# Designing a minibinder against a LamG domain

The target is a LamG domain-containing protein from Chloroflexota.

Target sequence: MFIGQALTRADIQAIFKSGSEGMCKSAVTLFELPFEGSFLSNGGDVGISQGVTFDTGYLGLGALFNDVDTLFYATEDNIYLGQGALEFWLKPLWNGNDEQSYVFFEIGQEWFNRMRVMKDGANNFRFMIWSPTEEYDAAFNVADWEANEWHHVRVTWTSNEMSLYLDGDLKDVQQGIDLPGYLAPTINIGFTAIEEHKANAVIDEFKIFSNP

Starting binder: GKEELKREVFRAIINFVVGIAYEDAESAEENAEKILKALRKLKKSGVERAQLEQWYEFLKQILRKYRKLFERLNPRIIELLEQAIEVAKEMLNQ

Predicted starting complex, target first:
Amino acid sequence: MFIGQALTRADIQAIFKSGSEGMCKSAVTLFELPFEGSFLSNGGDVGISQGVTFDTGYLGLGALFNDVDTLFYATEDNIYLGQGALEFWLKPLWNGNDEQSYVFFEIGQEWFNRMRVMKDGANNFRFMIWSPTEEYDAAFNVADWEANEWHHVRVTWTSNEMSLYLDGDLKDVQQGIDLPGYLAPTINIGFTAIEEHKANAVIDEFKIFSNP
Amino acid sequence: GKEELKREVFRAIINFVVGIAYEDAESAEENAEKILKALRKLKKSGVERAQLEQWYEFLKQILRKYRKLFERLNPRIIELLEQAIEVAKEMLNQ
Repeated sequence: MFIGQALTRADIQAIFKSGSEGMCKSAVTLFELPFEGSFLSNGGDVGISQGVTFDTGYLGLGALFNDVDTLFYATEDNIYLGQGALEFWLKPLWNGNDEQSYVFFEIGQEWFNRMRVMKDGANNFRFMIWSPTEEYDAAFNVADWEANEWHHVRVTWTSNEMSLYLDGDLKDVQQGIDLPGYLAPTINIGFTAIEEHKANAVIDEFKIFSNP
Repeated sequence: GKEELKREVFRAIINFVVGIAYEDAESAEENAEKILKALRKLKKSGVERAQLEQWYEFLKQILRKYRKLFERLNPRIIELLEQAIEVAKEMLNQ
């Protein structure tokens, strides 16, 4: 049946929470940004940008984020809370040892209940999850990264585990995690809702999947 | 100026999406009105076509997706969005 009418938020969350137990085990791409001259996702989601332009990407064109450039999408239908994976190609405009902080992805509207992918001031690349009460991360030091080199980023999560892959290699895993209590309503690329972070990078082939 | 108005639209759109997600009728109405007012001001000064097309398509998509919700929460929101869409359409035809 086509769902030709808008569902309530609760209806949509119930559909997501039904899970994939007893269903096909193949990953499903939920959200995909090719950045080929447009911020439209392959699923038709309209991205709202401020200052983001297109530059040479990993494939074709990619989205160039400078100091104040931001891009967001509605979260609904584009990510599952209970499990998933997120990946993109990243060309930093910075050296990994610069002791500066950059953000590439965040879902969050308050201090807790967030998901974030960032590089921090200690020069760690981090996948971070905040539950209602706790912070968790999977991290790897990238001080040896050089500006203008492409890196592949992949992060995965389940109700019990989170992982960080860089350039195809598993770099860190944390077990025994707790997830956010909910997903905030915007997917923020290149900025955070309550802090002043930036990307200073080209991002390309941004994807979110139903499975780790 | 023009850049400040564009930032106002950006912030209002974010806050509008948040208001919808939490079914906060007052916040959704307030931010729909901010979008409309900022667009009316930008109609006088202009805005890059690519940016305007993005806003226009977003407003149409969100109204289509959430019309039933807005009817339940506060039909005024529909009225404000229809006006904002019309202003954006007029700007695109200039």

All structures here are predictions, and every outcome is computed from them rather than measured.

(1) What follows from swapping Q to I at position 54, in the binder's third helix? The variant ranks far worse than the starting design, our first reference. Q54 lies against target G47, I48 and S49, hydrogen bonding to S49 and the G47 backbone. Isoleucine's side chain cannot make these bonds, which may be why no reliable binding pose emerges.

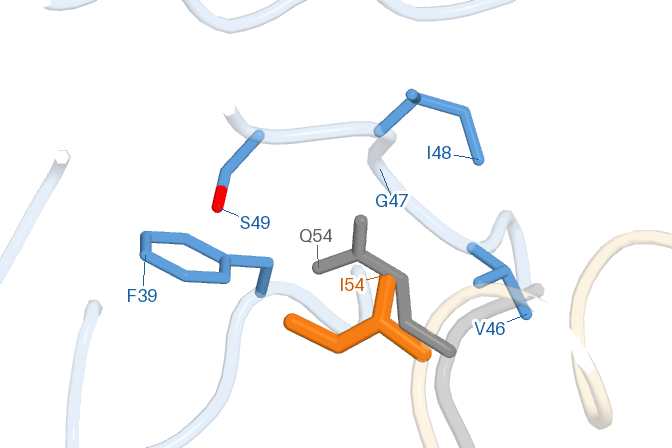
Q to I at position 54, with the old side chain gray, the new one orange, and target residues, including G47, I48 and S49, blue. Only one of the repeated predictions is pictured each time, with dashes for its possible hydrogen bonds; the text goes by what most predictions agree on, which may be fewer bonds.

(2) How does F to L at position 58, one turn along, fare? It is predicted to destabilize the complex greatly. F58 covers target V46 and I48, whereas the variant cannot be placed with confidence. Leucine is also hydrophobic, so the ring's size or shape probably matters.

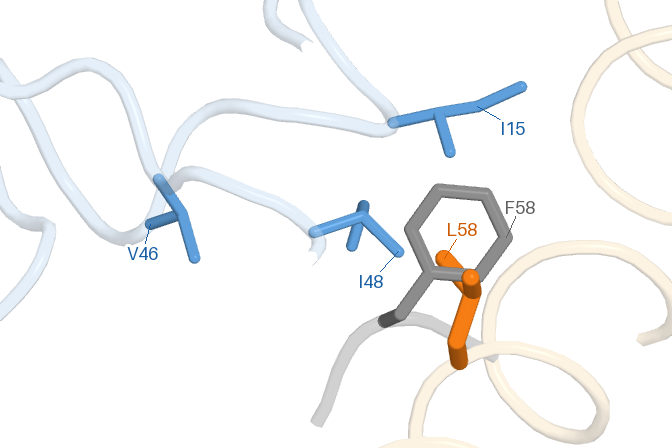
F to L at position 58, with target I15, V46 and I48.

(3) What does K to H at position 65, also in helix 3, do? It ranks much worse. K65 forms salt bridges with target E76 and D77; histidine only grazes E76, and binder Q61 loses its hydrogen bond to the target's V46 backbone. Shorter and mostly uncharged, histidine seems a poor partner for this acidic loop.

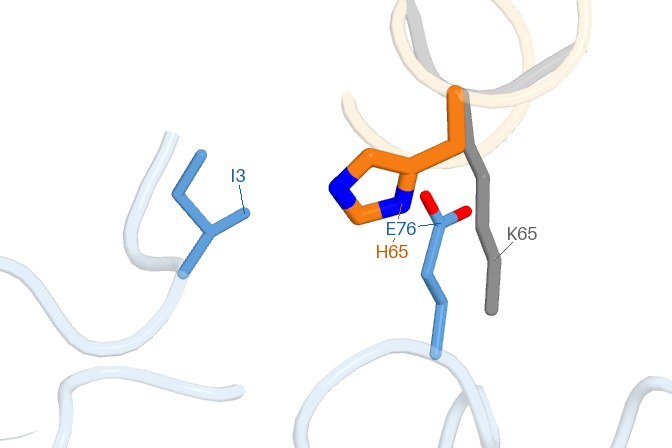
K to H at position 65, with target I3 and E76 and the old binder overlaid on the new pose.

(4) In helix 1, what comes of F to Q at position 10? The prediction is a much less stable complex. F10 rests on target I48, S49, Q50, T70 and F72, while glutamine just brushes Q50. Binder I14 also leaves target F191, and binder Q54 leaves target G47, suggesting that the ring helps seat both helices.

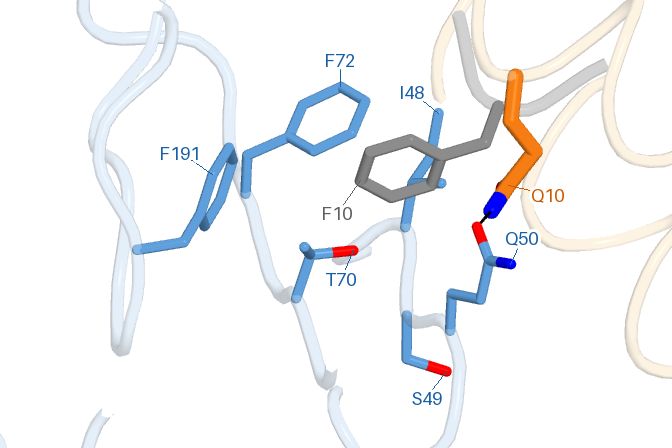
F to Q at position 10, with target I48, Q50, T70 and F72.

(5) How does Q to P at position 54 compare with the reference? It ranks far worse. Glutamine's hydrogen bonds give way to faint contact with target V46, G47 and I48, and binder K65 loses its salt bridge to target D77. Proline has no side-chain amide and may also distort the helix.

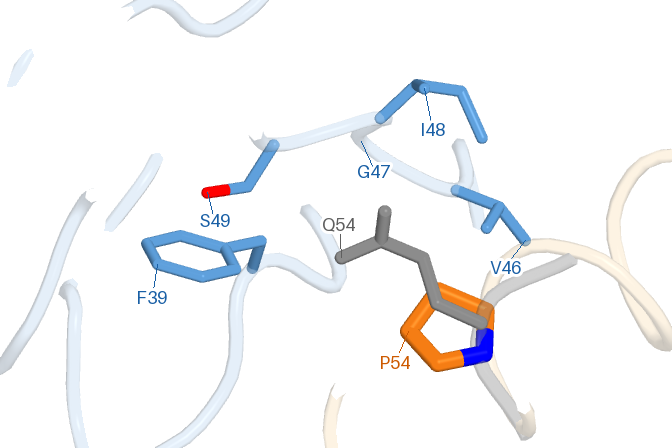
Q to P at position 54, with target V46, G47, I48 and S49.

(6) What about Q to R at position 61, in helix 3? This swap is predicted to destabilize the complex severely. Q61 hydrogen bonds to the target backbone at G44 and V46, but the variant has no dependable pose. Arginine can donate hydrogen bonds too, so its length or charge may be the obstacle.

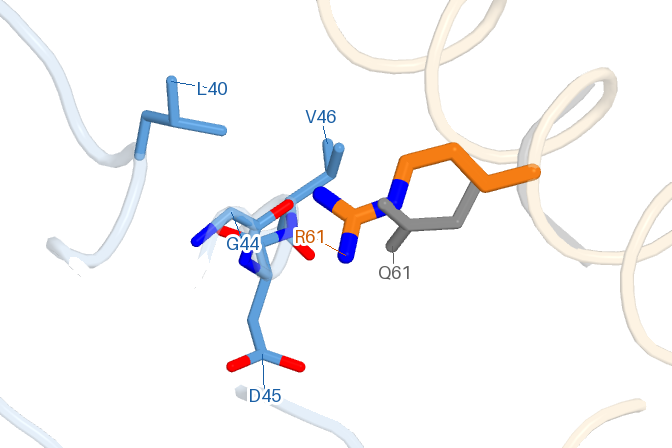
Q to R at position 61, with target G44, D45 and V46 and the variant overlaid on the earlier pose.

(7) Where does K to G at position 65 rank? It falls far below the reference. The salt bridges to target E76 and D77 go with the side chain, and the binder's placement becomes uncertain. As with histidine, lost charge is a likely cause, and glycine may loosen the helix as well.

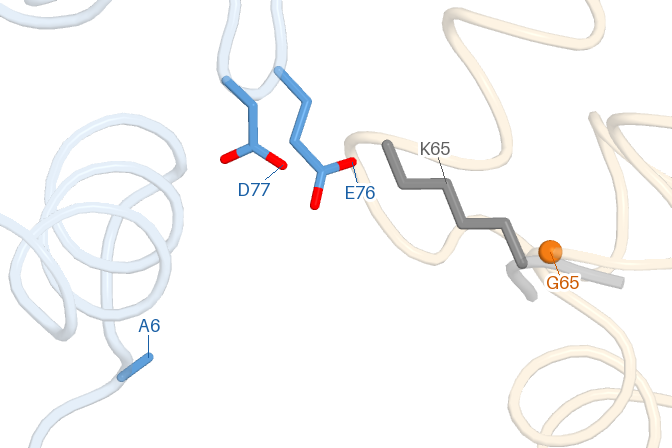
K to G at position 65, with target A6, E76 and D77.

(8) What is the effect of I to R at position 62, in helix 3? It is predicted to stabilize the complex, and this variant becomes the reference. Isoleucine has no consistent target contact, whereas arginine forms a salt bridge with target E76, plausibly a better match for the acidic loop. Meanwhile, binder Q61 trades its hydrogen bond to target V46 for packing against it.

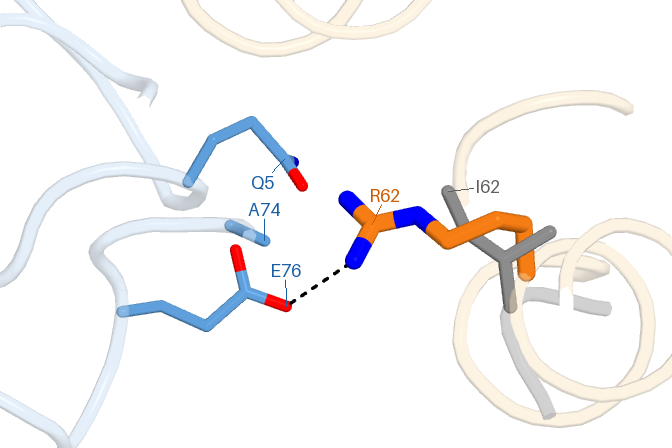
I to R at position 62, with target Q5, A74 and E76.

(9) With R62 in place, how does E to A at position 57 fare? It ranks about the same and is not kept. At this helix 3 site, glutamate skims target V46 and alanine sits against it. Binder Q61 stops packing there, so the gain and loss may cancel.

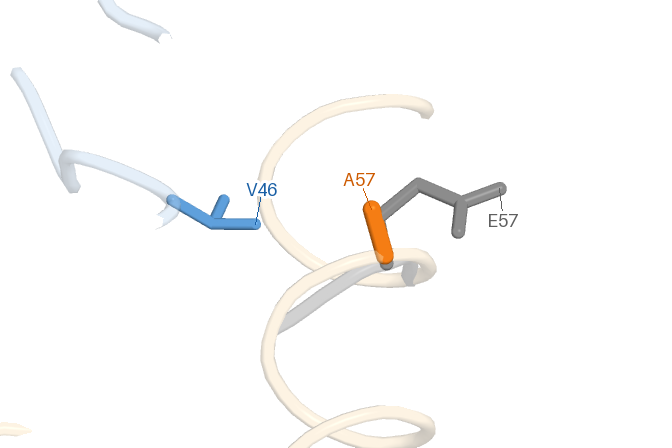
E to A at position 57, with target V46.

(10) What happens with Q to F at position 54? The variant ranks much worse. Glutamine's hold on target I48 and S49 is replaced by ring contacts with target L7, S38, F39, L40 and V46. Binder Q61 comes off target V46, and binder R62 loses its bridge to target E76. As with isoleucine and proline, a nonpolar side chain seems unable to replace the hydrogen bonds.

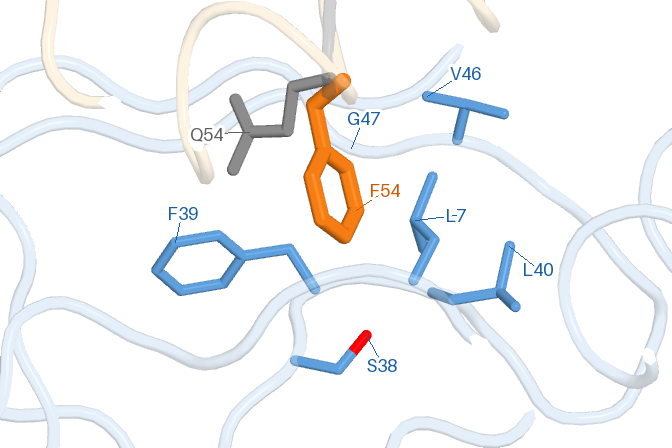
Q to F at position 54, with target L7, S38, F39, L40 and V46 and the old binder overlaid on the new pose.

(11) What does Y to V at position 66, in helix 3, do? Predicted stability hardly changes, and the reference stays. Y66 hydrogen bonds to target E76, while valine makes no lasting contact, and binder K65 loses its bridge to target D77. New packing by binder E57 on target V46 and binder F58 on target F72 may compensate.

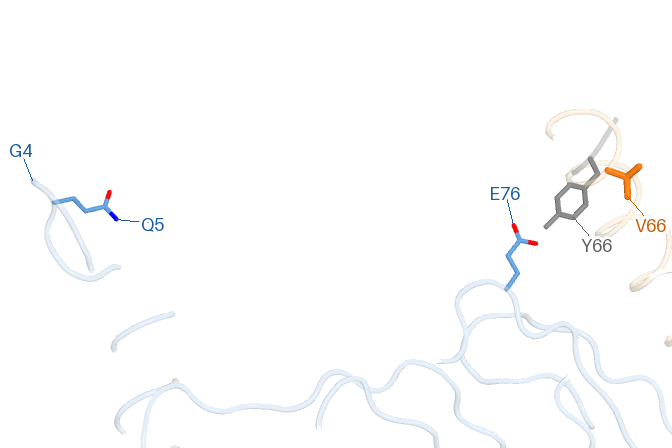
Y to V at position 66, with target G4, Q5 and E76.

(12) In helix 1, how does I to Y at position 14 compare? It ranks better and becomes the reference. Tyrosine retains isoleucine's contacts with target F72 and F191, and adds packing and hydrogen bonds with target Q109, T186 and N188. A ring tipped with a hydroxyl appears to suit this partly aromatic, partly polar patch. Binder Y22 also gains contact with target Y182, though binder W55 and Q61 stop packing against target I48 and V46, respectively.

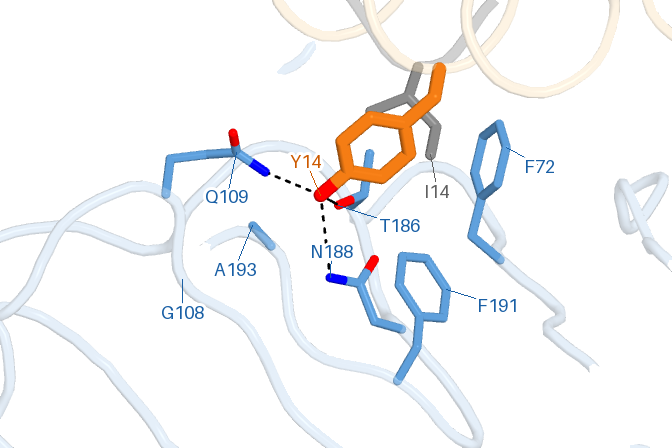
I to Y at position 14, with target F72, Q109, T186, N188 and F191.

(13) What follows from I to Q at position 20, further along helix 1? The variant ranks about level with the reference and is set aside. Neither side chain engages the target steadily, which probably explains the indifference to polarity.

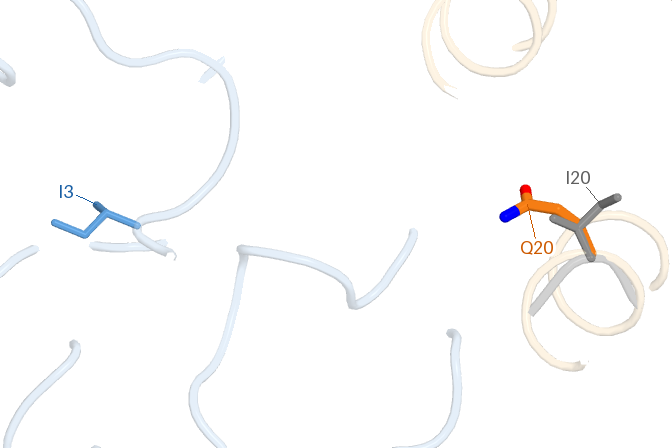
I to Q at position 20, with target I3.

(14) What about E to M at position 23, in a binder loop? Predicted stability is essentially unchanged, so E23 stays. Neither residue keeps in contact with the target, so removing the charge apparently costs the interface little.

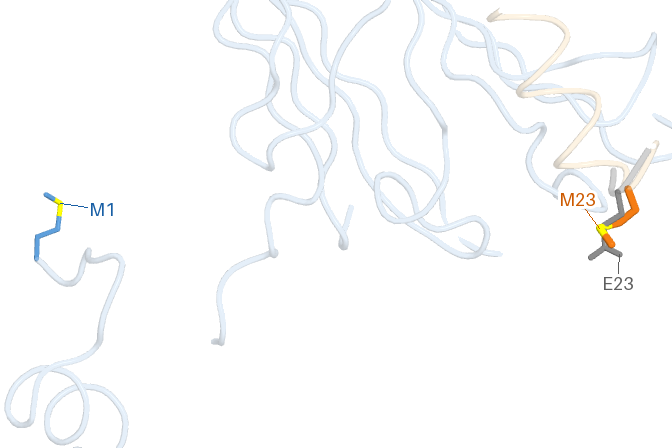
E to M at position 23, with target M1.

(15) Where does L to A at position 69, in helix 3, rank? It roughly ties with the reference and is not carried forward. Both residues lack a regular partner on the target. A hydrogen bond appears between binder Y22 and target Y182, without evident benefit.

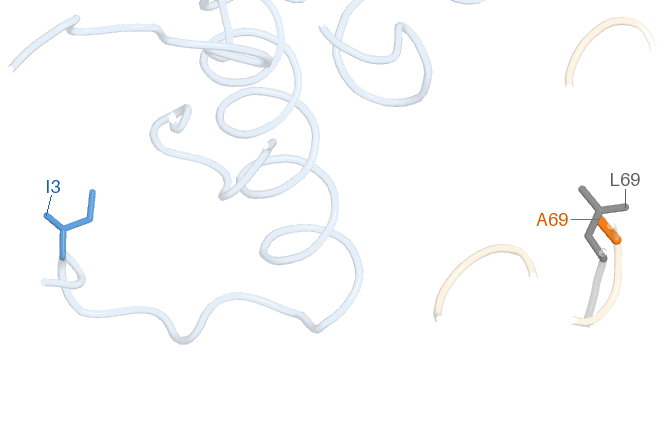
L to A at position 69, with target I3.

(16) What comes of Y to A at position 14? The swap is predicted to destabilize the complex, so Y14 stays. Of tyrosine's contacts, alanine keeps only target F72. Binder F10 and Y22 lose target T70 and Y182, respectively, although binder V17 gains target A74. Like the comparison with isoleucine, this suggests that tyrosine's reach and hydrogen bonding matter.

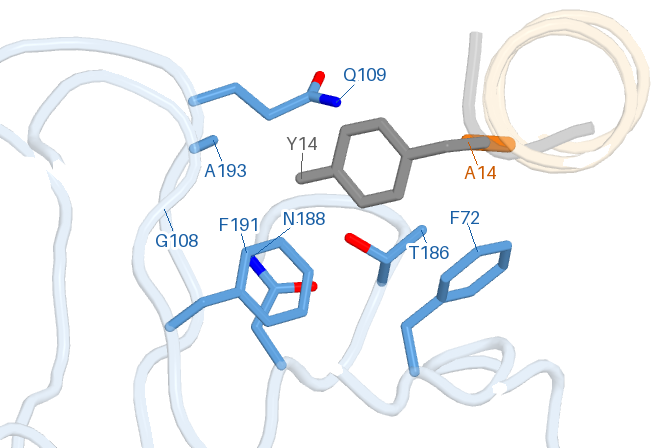
Y to A at position 14, with target F72, Q109, T186, N188 and F191.

(17) How does I to E at position 20 fare? It ranks about the same, leaving the reference in place. Like isoleucine and glutamine, glutamate finds no steady target partner, which may be why a charge is tolerated.

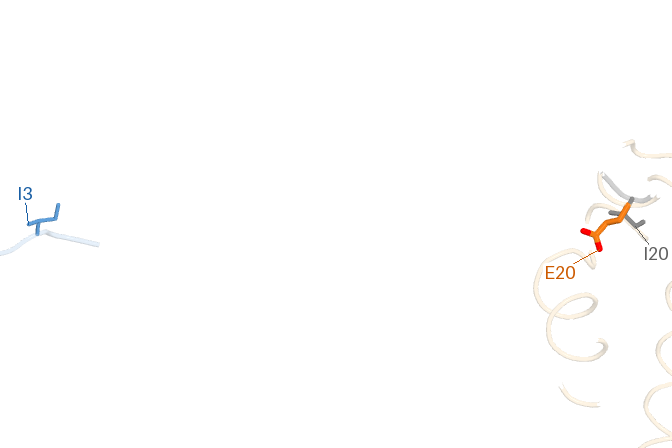
I to E at position 20, with target I3.

The best design combines I to R at position 62 with I to Y at position 14. It ranks far better than the start, and its interface is predicted with confidence.

Final binder: GKEELKREVFRAIYNFVVGIAYEDAESAEENAEKILKALRKLKKSGVERAQLEQWYEFLKQRLRKYRKLFERLNPRIIELLEQAIEVAKEMLNQ

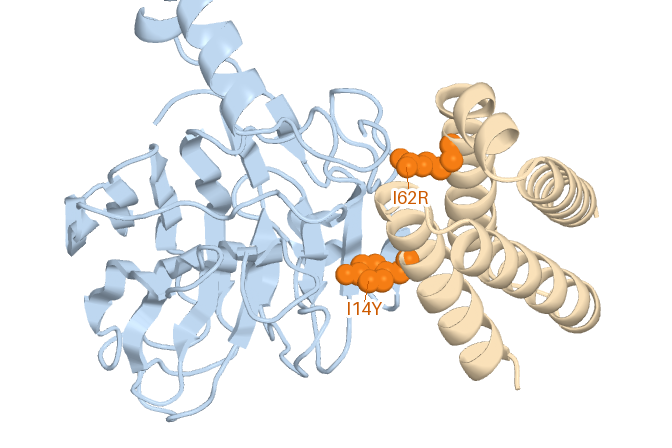
The final complex, with the target pale blue, the binder pale orange, and the changed side chains Y14 and R62 as orange spheres.

On binder helix 1, the predictions favor aromatic side chains: phenylalanine at 10 over the target strands bearing I48 and F72, and tyrosine at 14 reaching target Q109, T186 and N188. Binder I13, V17, V18, A21 and Y22 extend the packing, though no variant tests them.

On helix 3, they favor glutamines at 54 and 61 to hydrogen bond with the target backbone, phenylalanine at 58 over target V46 and I48, and lysine at 65 facing target E76 and D77. Arginine is preferred to isoleucine at 62, but its salt bridge is not among the final design's steady contacts, so the reason remains tentative.

Binder positions 20, 23, 57, 66 and 69 tolerate the swaps tried. The predictions argue against giving up the rings at 10, 14 and 58, making position 54 nonpolar, putting arginine at 61, or removing the positive charge at 65.